# Side-chain swaps in a minibinder against a phasin

A glutamate projects from a helix in the middle of the binding site on this target, a phasin protein from Acetobacteraceae. Glycines lie about one turn to either side, leaving its charged side chain standing above a low stretch of surface.

Target sequence: MSRSPAADLAPLIKLLQAGVPPARAAAEFSRVLAIWTAELKDDGEQLQERLSGLAEQMTTGIEEMHEGIAEASDKGKPTLRRILATHEAVLDEVRKAQGAG

Starting binder, 88 residues: MSRREKVRKLVDKVLEKYKGKLDLESVREAIREIAREVLKEENDIDVAIYRVYVRFADLYEEQGGDLSPDEIYDLIAEEFLEVREEME

Backbone model:
């Protein structure tokens, strides 16, 4: 029984929300990528569509995070920067997967 | 009115209703009330949580709350995820 892309992403989204160290979140993305690559080995176009959707969603979120950091009090900025760093690391890996063909 | 301004006004309104109620149960309920409204209009939960945190954390601190910024963020994120699941 196949899983939806949203179900595959749910564990990664929780790590992003928690602001775990970047390498830990990148590792979870690598696991999602391996699942999608195996599922879609004969459908590279759909694989790229999933990666593009994720990259677009994360880009929008990162733009909001930059705006939130600019608005935040000095006490609030470190928390937001931690969350941003986790998101940036994963987006970087997503973009590498898009370009790795 | 921008979505950011709508969220800010909502947070102000809900925290005025819960003014002076700094116990954890009251804070969680305030966050859940905010989440139910925000998640009606915003599909991107990361964006929703960030917007709420920016204003909520400031108001919580002004009222003398003693949870750290990280703790407030985690609480907001936890309650938002729970509310989204309930709305499914």
């Amino acid at each position: 029984m196949s899983r939806s892309p949203a179900a595959d992403l749910a564990p990664l989204i929780k790590l992003l929300q928690a602001g775990v160290p970047p390498a830990r979140a990148a590792a979870e993305f690598s696991r999602v990528l391996a699942i999608w690559t195996a599922e879609l080995k004969d459908d590279g176009e759909q694989l790229q569509e999933r990666l593009s959707g994720l990259a677009e969603q994360m880009t929008t979120g990162i733009e909001e995070m930059h705006e939130g950091i600019a608005e935040a009090s000095d006490k609030g900025k470190p928390t937001l920067r931690r969350i941003l760093a986790t998101h940036e690391a994963v987006l970087d890996e997503v973009r590498k997967a898009q370009g790795a063909g | 009115m921008s979505r950011r301004e709508k969220v800010r006004k909502l947070v102000d309104k809900v925290l005025e209703k819960y003014k002076g109620k700094l116990d954890l149960e009251s804070v969680r309920e305030a966050i859940r009330e905010i989440a139910r409204e925000v998640l009606k209009e915003e599909n991107d939960i990361d964006v929703a949580i960030y917007r709420v945190y920016v204003r909520f954390a400031d108001l919580y601190e002004e009222q003398g709350g003693d949870l750290s910024p990280d703790e407030i963020y985690d609480l907001i994120a936890e309650e938002f995820l729970e509310v989204r699941e309930e709305m499914e």

The binder meets the site mainly through helices 3 and 4, with its V47 and R51 against that glutamate, target E64. Each trial makes one swap in the binder and is compared with the running best, initially the starting design. Every structure, gain, loss and tie here is computed rather than measured.

## 1. D46→Q

D46→Q, in helix 3, scores level with the starting design, which stays the running best. The aspartate hydrogen-bonds to target Q17 and H87. Glutamine keeps the bond to H87 and rests against Q17, which binder Y73 now also touches, so a neutral polar group appears to serve about as well as the acid.

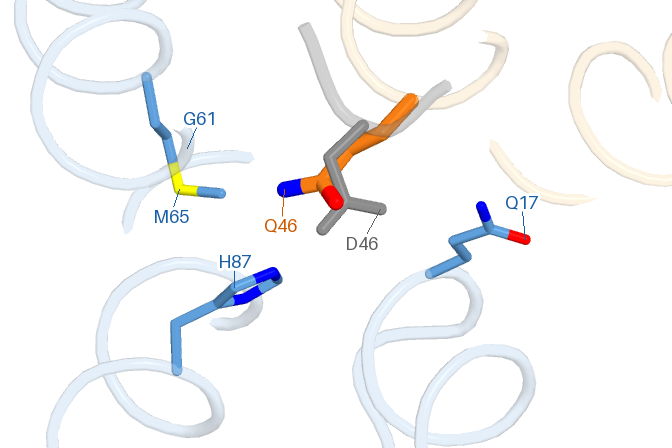
D46→Q, with the old side chain in gray, the new one in orange, and target Q17, G61, M65 and H87 in blue. The close-ups each come from a single predicted structure, whose polar contacts are dashed; the text follows the consensus of the predictions, so the two can differ.

## 2. V54→R

With V54→R in helix 3, the design scores below the running best, and valine stays. Valine lies against target G68 and E71, where the glycine lets a helix approach closely. The arginine variant cannot be placed reliably on the target, so crowding is a plausible cause but only an inference.

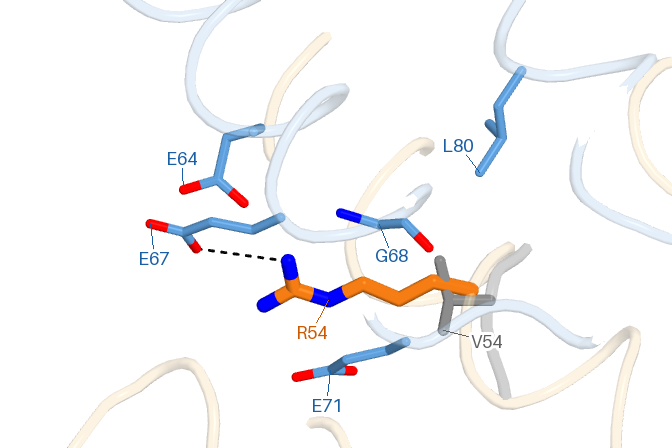
V54→R beside target E64, E67, G68, E71 and L80.

## 3. E61→K

The charge reversal E61→K, in helix 3, scores below the running best and is dropped. The glutamate forms a salt bridge with target K75. Lysine would bring like charges together, which may explain the loss, although the modelled complex is too uncertain to show its contacts.

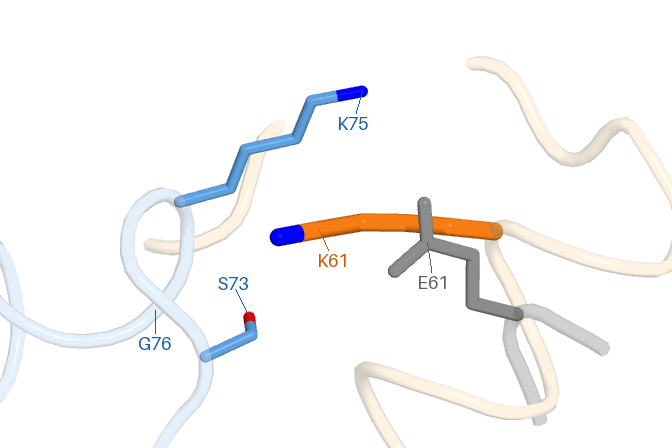
E61→K near target S73, K75 and G76.

## 4. D70→E

D70→E, in helix 4, ties with the running best and is not kept. Aspartate packs against target T79, hydrogen-bonds to it and pairs with target R82. Glutamate retains the backbone hydrogen bond and the salt bridge but gives up the other T79 contacts. A new bridge from binder R8 to target E71 may offset that.

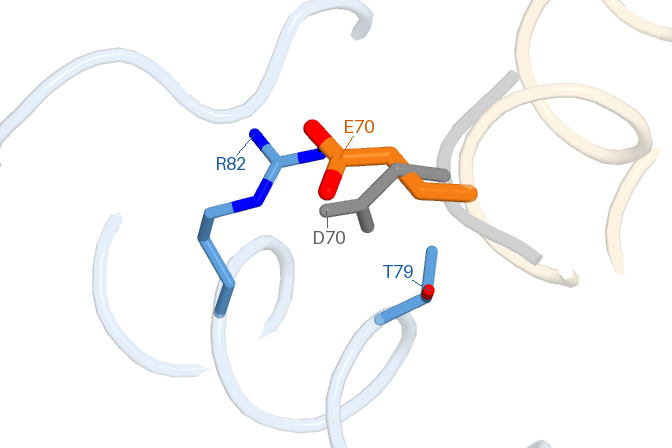
D70→E with target T79 and R82.

## 5. P69→Y

P69→Y, in helix 4, scores far above the starting design and becomes the running best. Proline touches only target K75, whereas tyrosine covers G76 too. A flat ring suits the exposed backbone at a glycine, which may account for the gain.

The surroundings shift as well. Binder Y53 reaches target G76 and binder V54 reaches target A72, while binder Y50 and D70 stop packing against target I83 and T79, respectively.

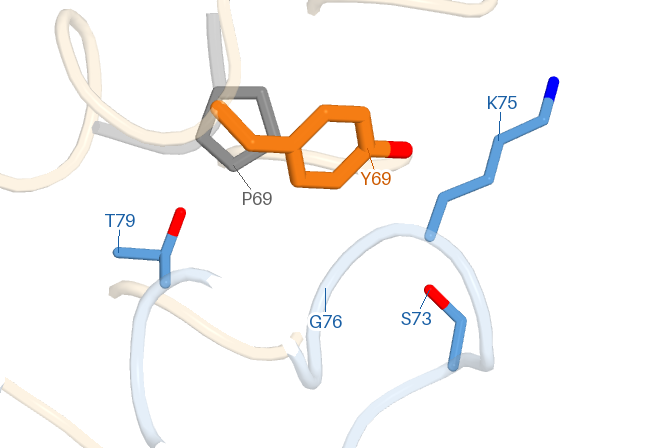
P69→Y alongside target S73, K75, G76 and T79.

## 6. D46→N

Swapping D46→N makes no appreciable difference, so aspartate remains. In the current running best it hydrogen-bonds to target Q17, and the similarly sized asparagine does the same. That bond does not require a negative charge.

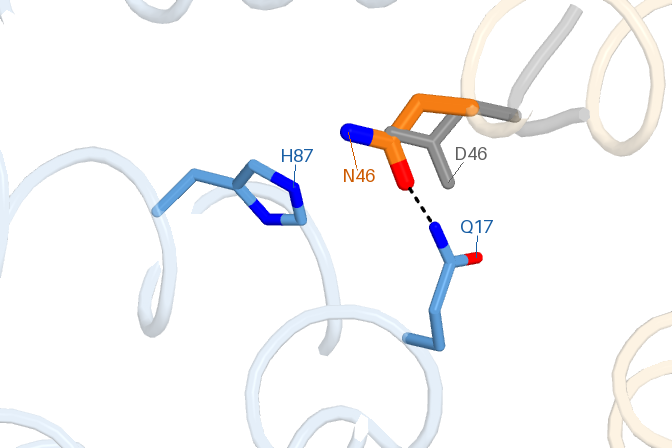
D46→N facing target Q17 and H87.

## 7. Y50→T

The design with Y50→T, in helix 3, scores far above the running best and replaces it. By this stage the tyrosine lies against target E64 and hydrogen-bonds to its backbone. Threonine keeps only the packing.

Elsewhere, binder D46 settles against target G61 and H87, and binder I49 against target Q17. The bridge from binder R4 to target E71 is lost, as is the contact of binder V54 with target A72. The smaller side chain may let the start of helix 3 sit closer to the target, a fit worth more than the lost hydrogen bond.

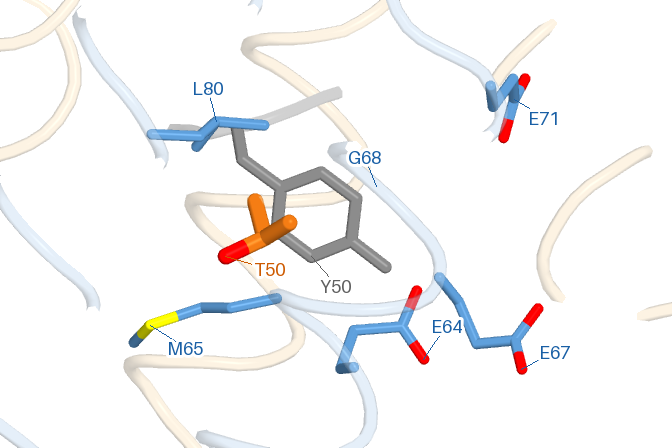
Y50→T among target E64, M65, E67, G68, E71 and L80.

## 8. D46→Q

Tried with Y69 and T50 in place, D46→Q again scores level and is not adopted. Aspartate now hydrogen-bonds to target Q17 and H87 and packs against G61, M65 and H87. Glutamine holds the H87 bond and the G61 and M65 packing, which seems sufficient. Binder T50 gains target M65 as binder I49 loses target Q17.

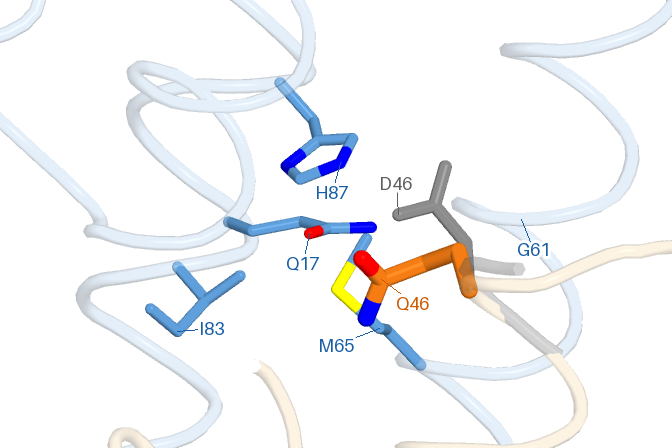
D46→Q surrounded by target Q17, G61, M65, I83 and H87.

## 9. D46→L

D46→L scores below the running best and is discarded. Leucine preserves the packing against target G61, M65 and H87, and binder V54 regains target A72, but the hydrogen bonds to target Q17 and H87 disappear. Since both amides are tolerated, the likely need here is a polar group that can bond to at least one of those partners.

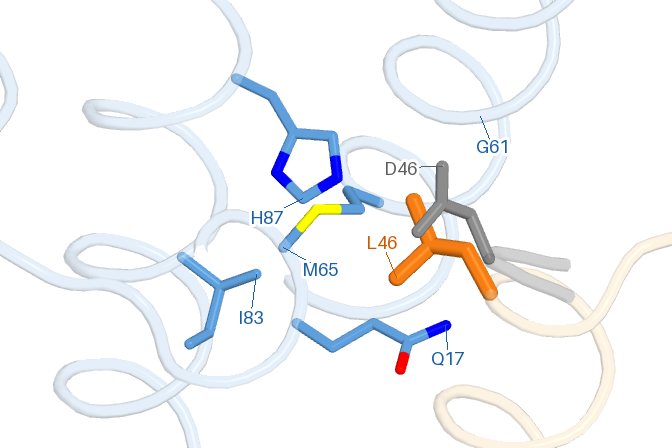
D46→L with target Q17, G61, M65, I83 and H87.

## 10. I45→L

The result for I45→L, at the start of helix 3, is a tie, and isoleucine stays. Both side chains only graze target Q17, so moving the branch point changes little at the interface.

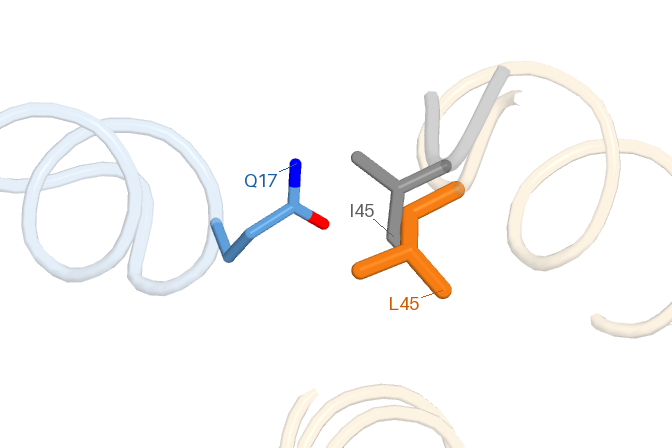
I45→L near target Q17.

## 11. D44→N

D44→N, in the loop before helix 3, scores above the running best and is carried forward. Aspartate makes only marginal contact with target Q57, T60 and G61, while asparagine hydrogen-bonds to the backbone of Q57. An amide can donate a hydrogen to a backbone carbonyl and a carboxylate cannot, which is a likely source of the improvement.

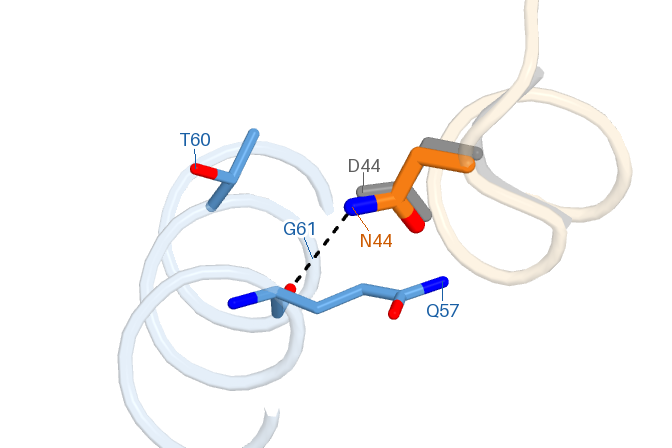
D44→N next to target Q57, T60 and G61.

## 12. R4→K

In helix 1, R4→K scores on a par with the running best, which is unchanged. Arginine forms a salt bridge with target E64 and leans on E67. Lysine bridges to target E64, E67 and E71, yet the added pairings bring no benefit, perhaps because water competes for such charges.

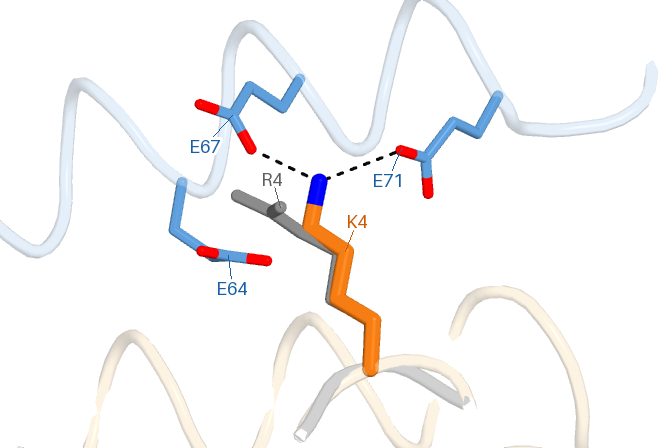
R4→K opposite target E64, E67 and E71.

## 13. A77→G

A77→G, in helix 4, comes out even and is not retained. Alanine's methyl group rests on target Q17, which glycine hardly reaches. Binder D74 gains a backbone hydrogen bond with Q17, while binder D46 and I49 lose their contacts with it, and D46 also leaves target G61. These changes may roughly cancel.

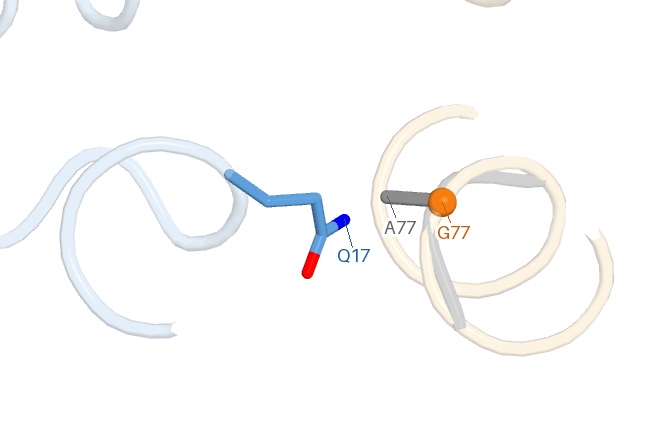
A77→G beside target Q17.

## 14. R51→N

With R51→N in helix 3, the design scores level, and arginine is kept. Arginine both packs against target E64 and pairs with its charge, whereas asparagine only packs. The bridge from binder E61 to target K75 also goes, suggesting that neither ion pair is essential.

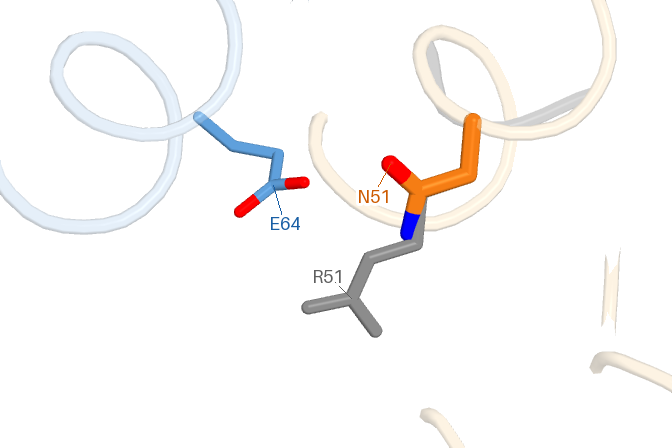
R51→N facing target E64.

## 15. R4→S

R4→S scores neither above nor below the running best and is set aside. Serine gives up arginine's contacts with target E64 and E67 and merely brushes E71. Together with the lysine result, this suggests that position 4 contributes little.

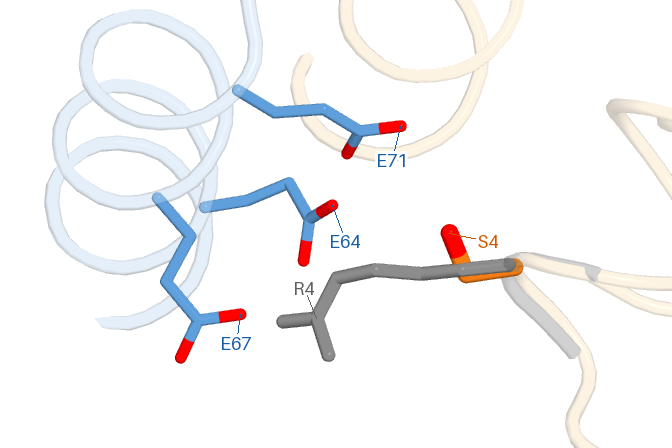
R4→S with target E64, E67 and E71.

## 16. E61→W

E61→W matches the running best, so glutamate stays. Its packing and salt bridge with target K75 are lost, and tryptophan finds no lasting contact. The earlier drop with lysine may therefore reflect the added positive charge more than the missing bridge, although the two trials start from different designs.

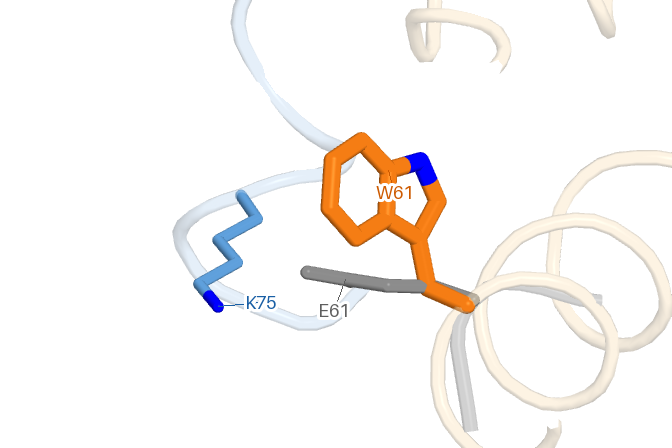
E61→W near target K75.

## 17. I49→V

Shortening a helix 3 side chain with I49→V leaves the design level, and the swap is not taken up. Isoleucine packs against target Q17, while valine scarcely meets it, and binder Y73 loses its hydrogen bond there. In possible compensation, binder I45 and L81 close in on Q17 and binder D74 pairs with target R82.

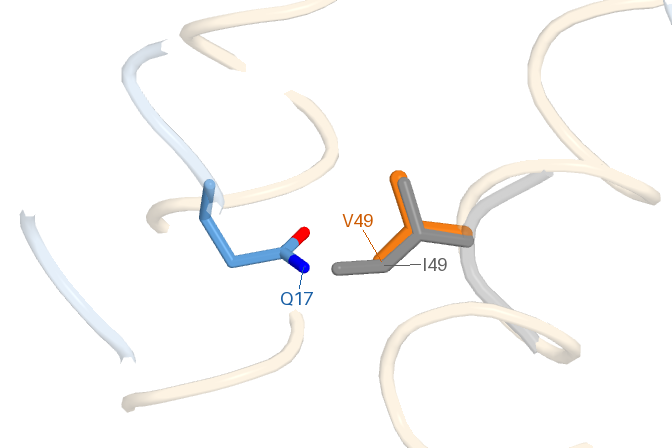
I49→V next to target Q17.

## 18. Y73→E

Y73→E, in helix 4, scores about the same as the running best, which keeps tyrosine. That side chain hydrogen-bonds to target Q17 and lies across T79, L80 and I83. Glutamate retains only the T79 and I83 packing. The contacts do not explain why a charge beside this largely nonpolar patch costs so little.

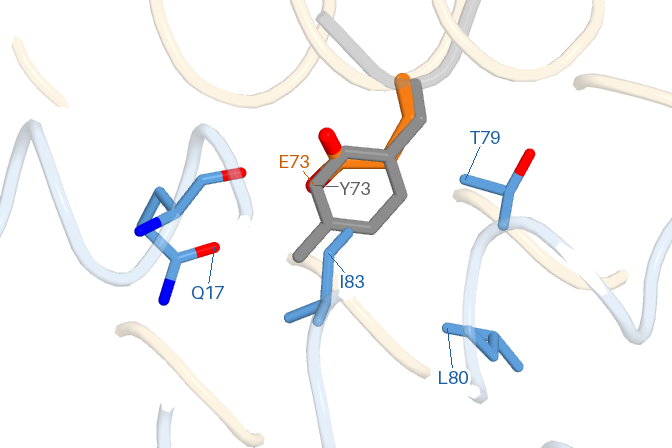
Y73→E among target Q17, T79, L80 and I83.

## 19. R51→H

R51→H also scores level, leaving the running best as it is. Histidine still packs against target E64 and replaces the salt bridge with a hydrogen bond. As with asparagine, a full positive charge appears unnecessary.

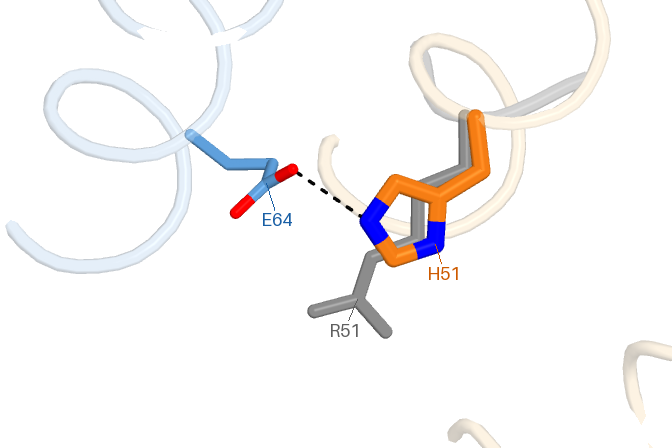
R51→H beside target E64.

## The overall best design

The best design comes from trial 11 and carries D44→N/Y50→T/P69→Y. It scores far above the start, and its interface is predicted with confidence.

Final sequence: MSRREKVRKLVDKVLEKYKGKLDLESVREAIREIAREVLKEENNIDVAITRVYVRFADLYEEQGGDLSYDEIYDLIAEEFLEVREEME

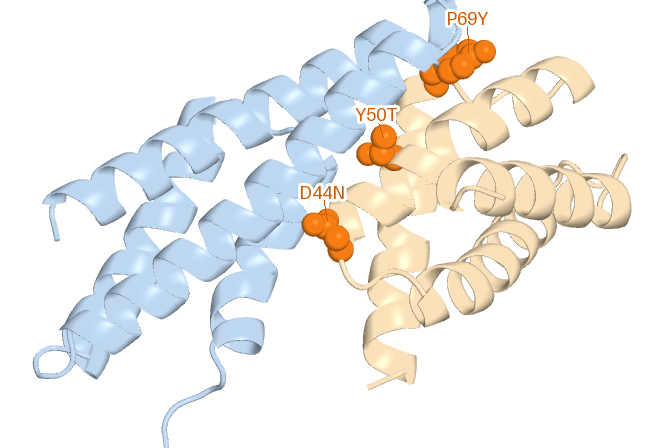
The final complex, with the target in pale blue, the binder in pale orange, and the side chains from D44→N/Y50→T/P69→Y as orange spheres.

## What this target wants from a binder

The predictions favor close fit along helices 3 and 4. The largest gains come from a tyrosine ring at binder position 69, over target K75 and G76, and a small threonine at position 50, against target E64. Near the start of helix 3 they favor hydrogen bonding: asparagine at 44 for the backbone of target Q57, and aspartate or an amide at 46 for target Q17 or H87.

Binder V54 supplies a compact side chain over target G68, and either acid at 70 engages target T79 and R82. Binder V47, Y53, D58 and R8 also contact the target in the model, but no trial tests them. Positions 4, 45, 49, 51, 73 and 77 tolerate the swaps tried, and the salt bridges from 4, 51 and 61 each appear dispensable.

The predictions disfavor a bulky tyrosine at binder position 50, a nonpolar leucine at 46, a long, charged arginine at 54, and a lysine at 61 facing target K75.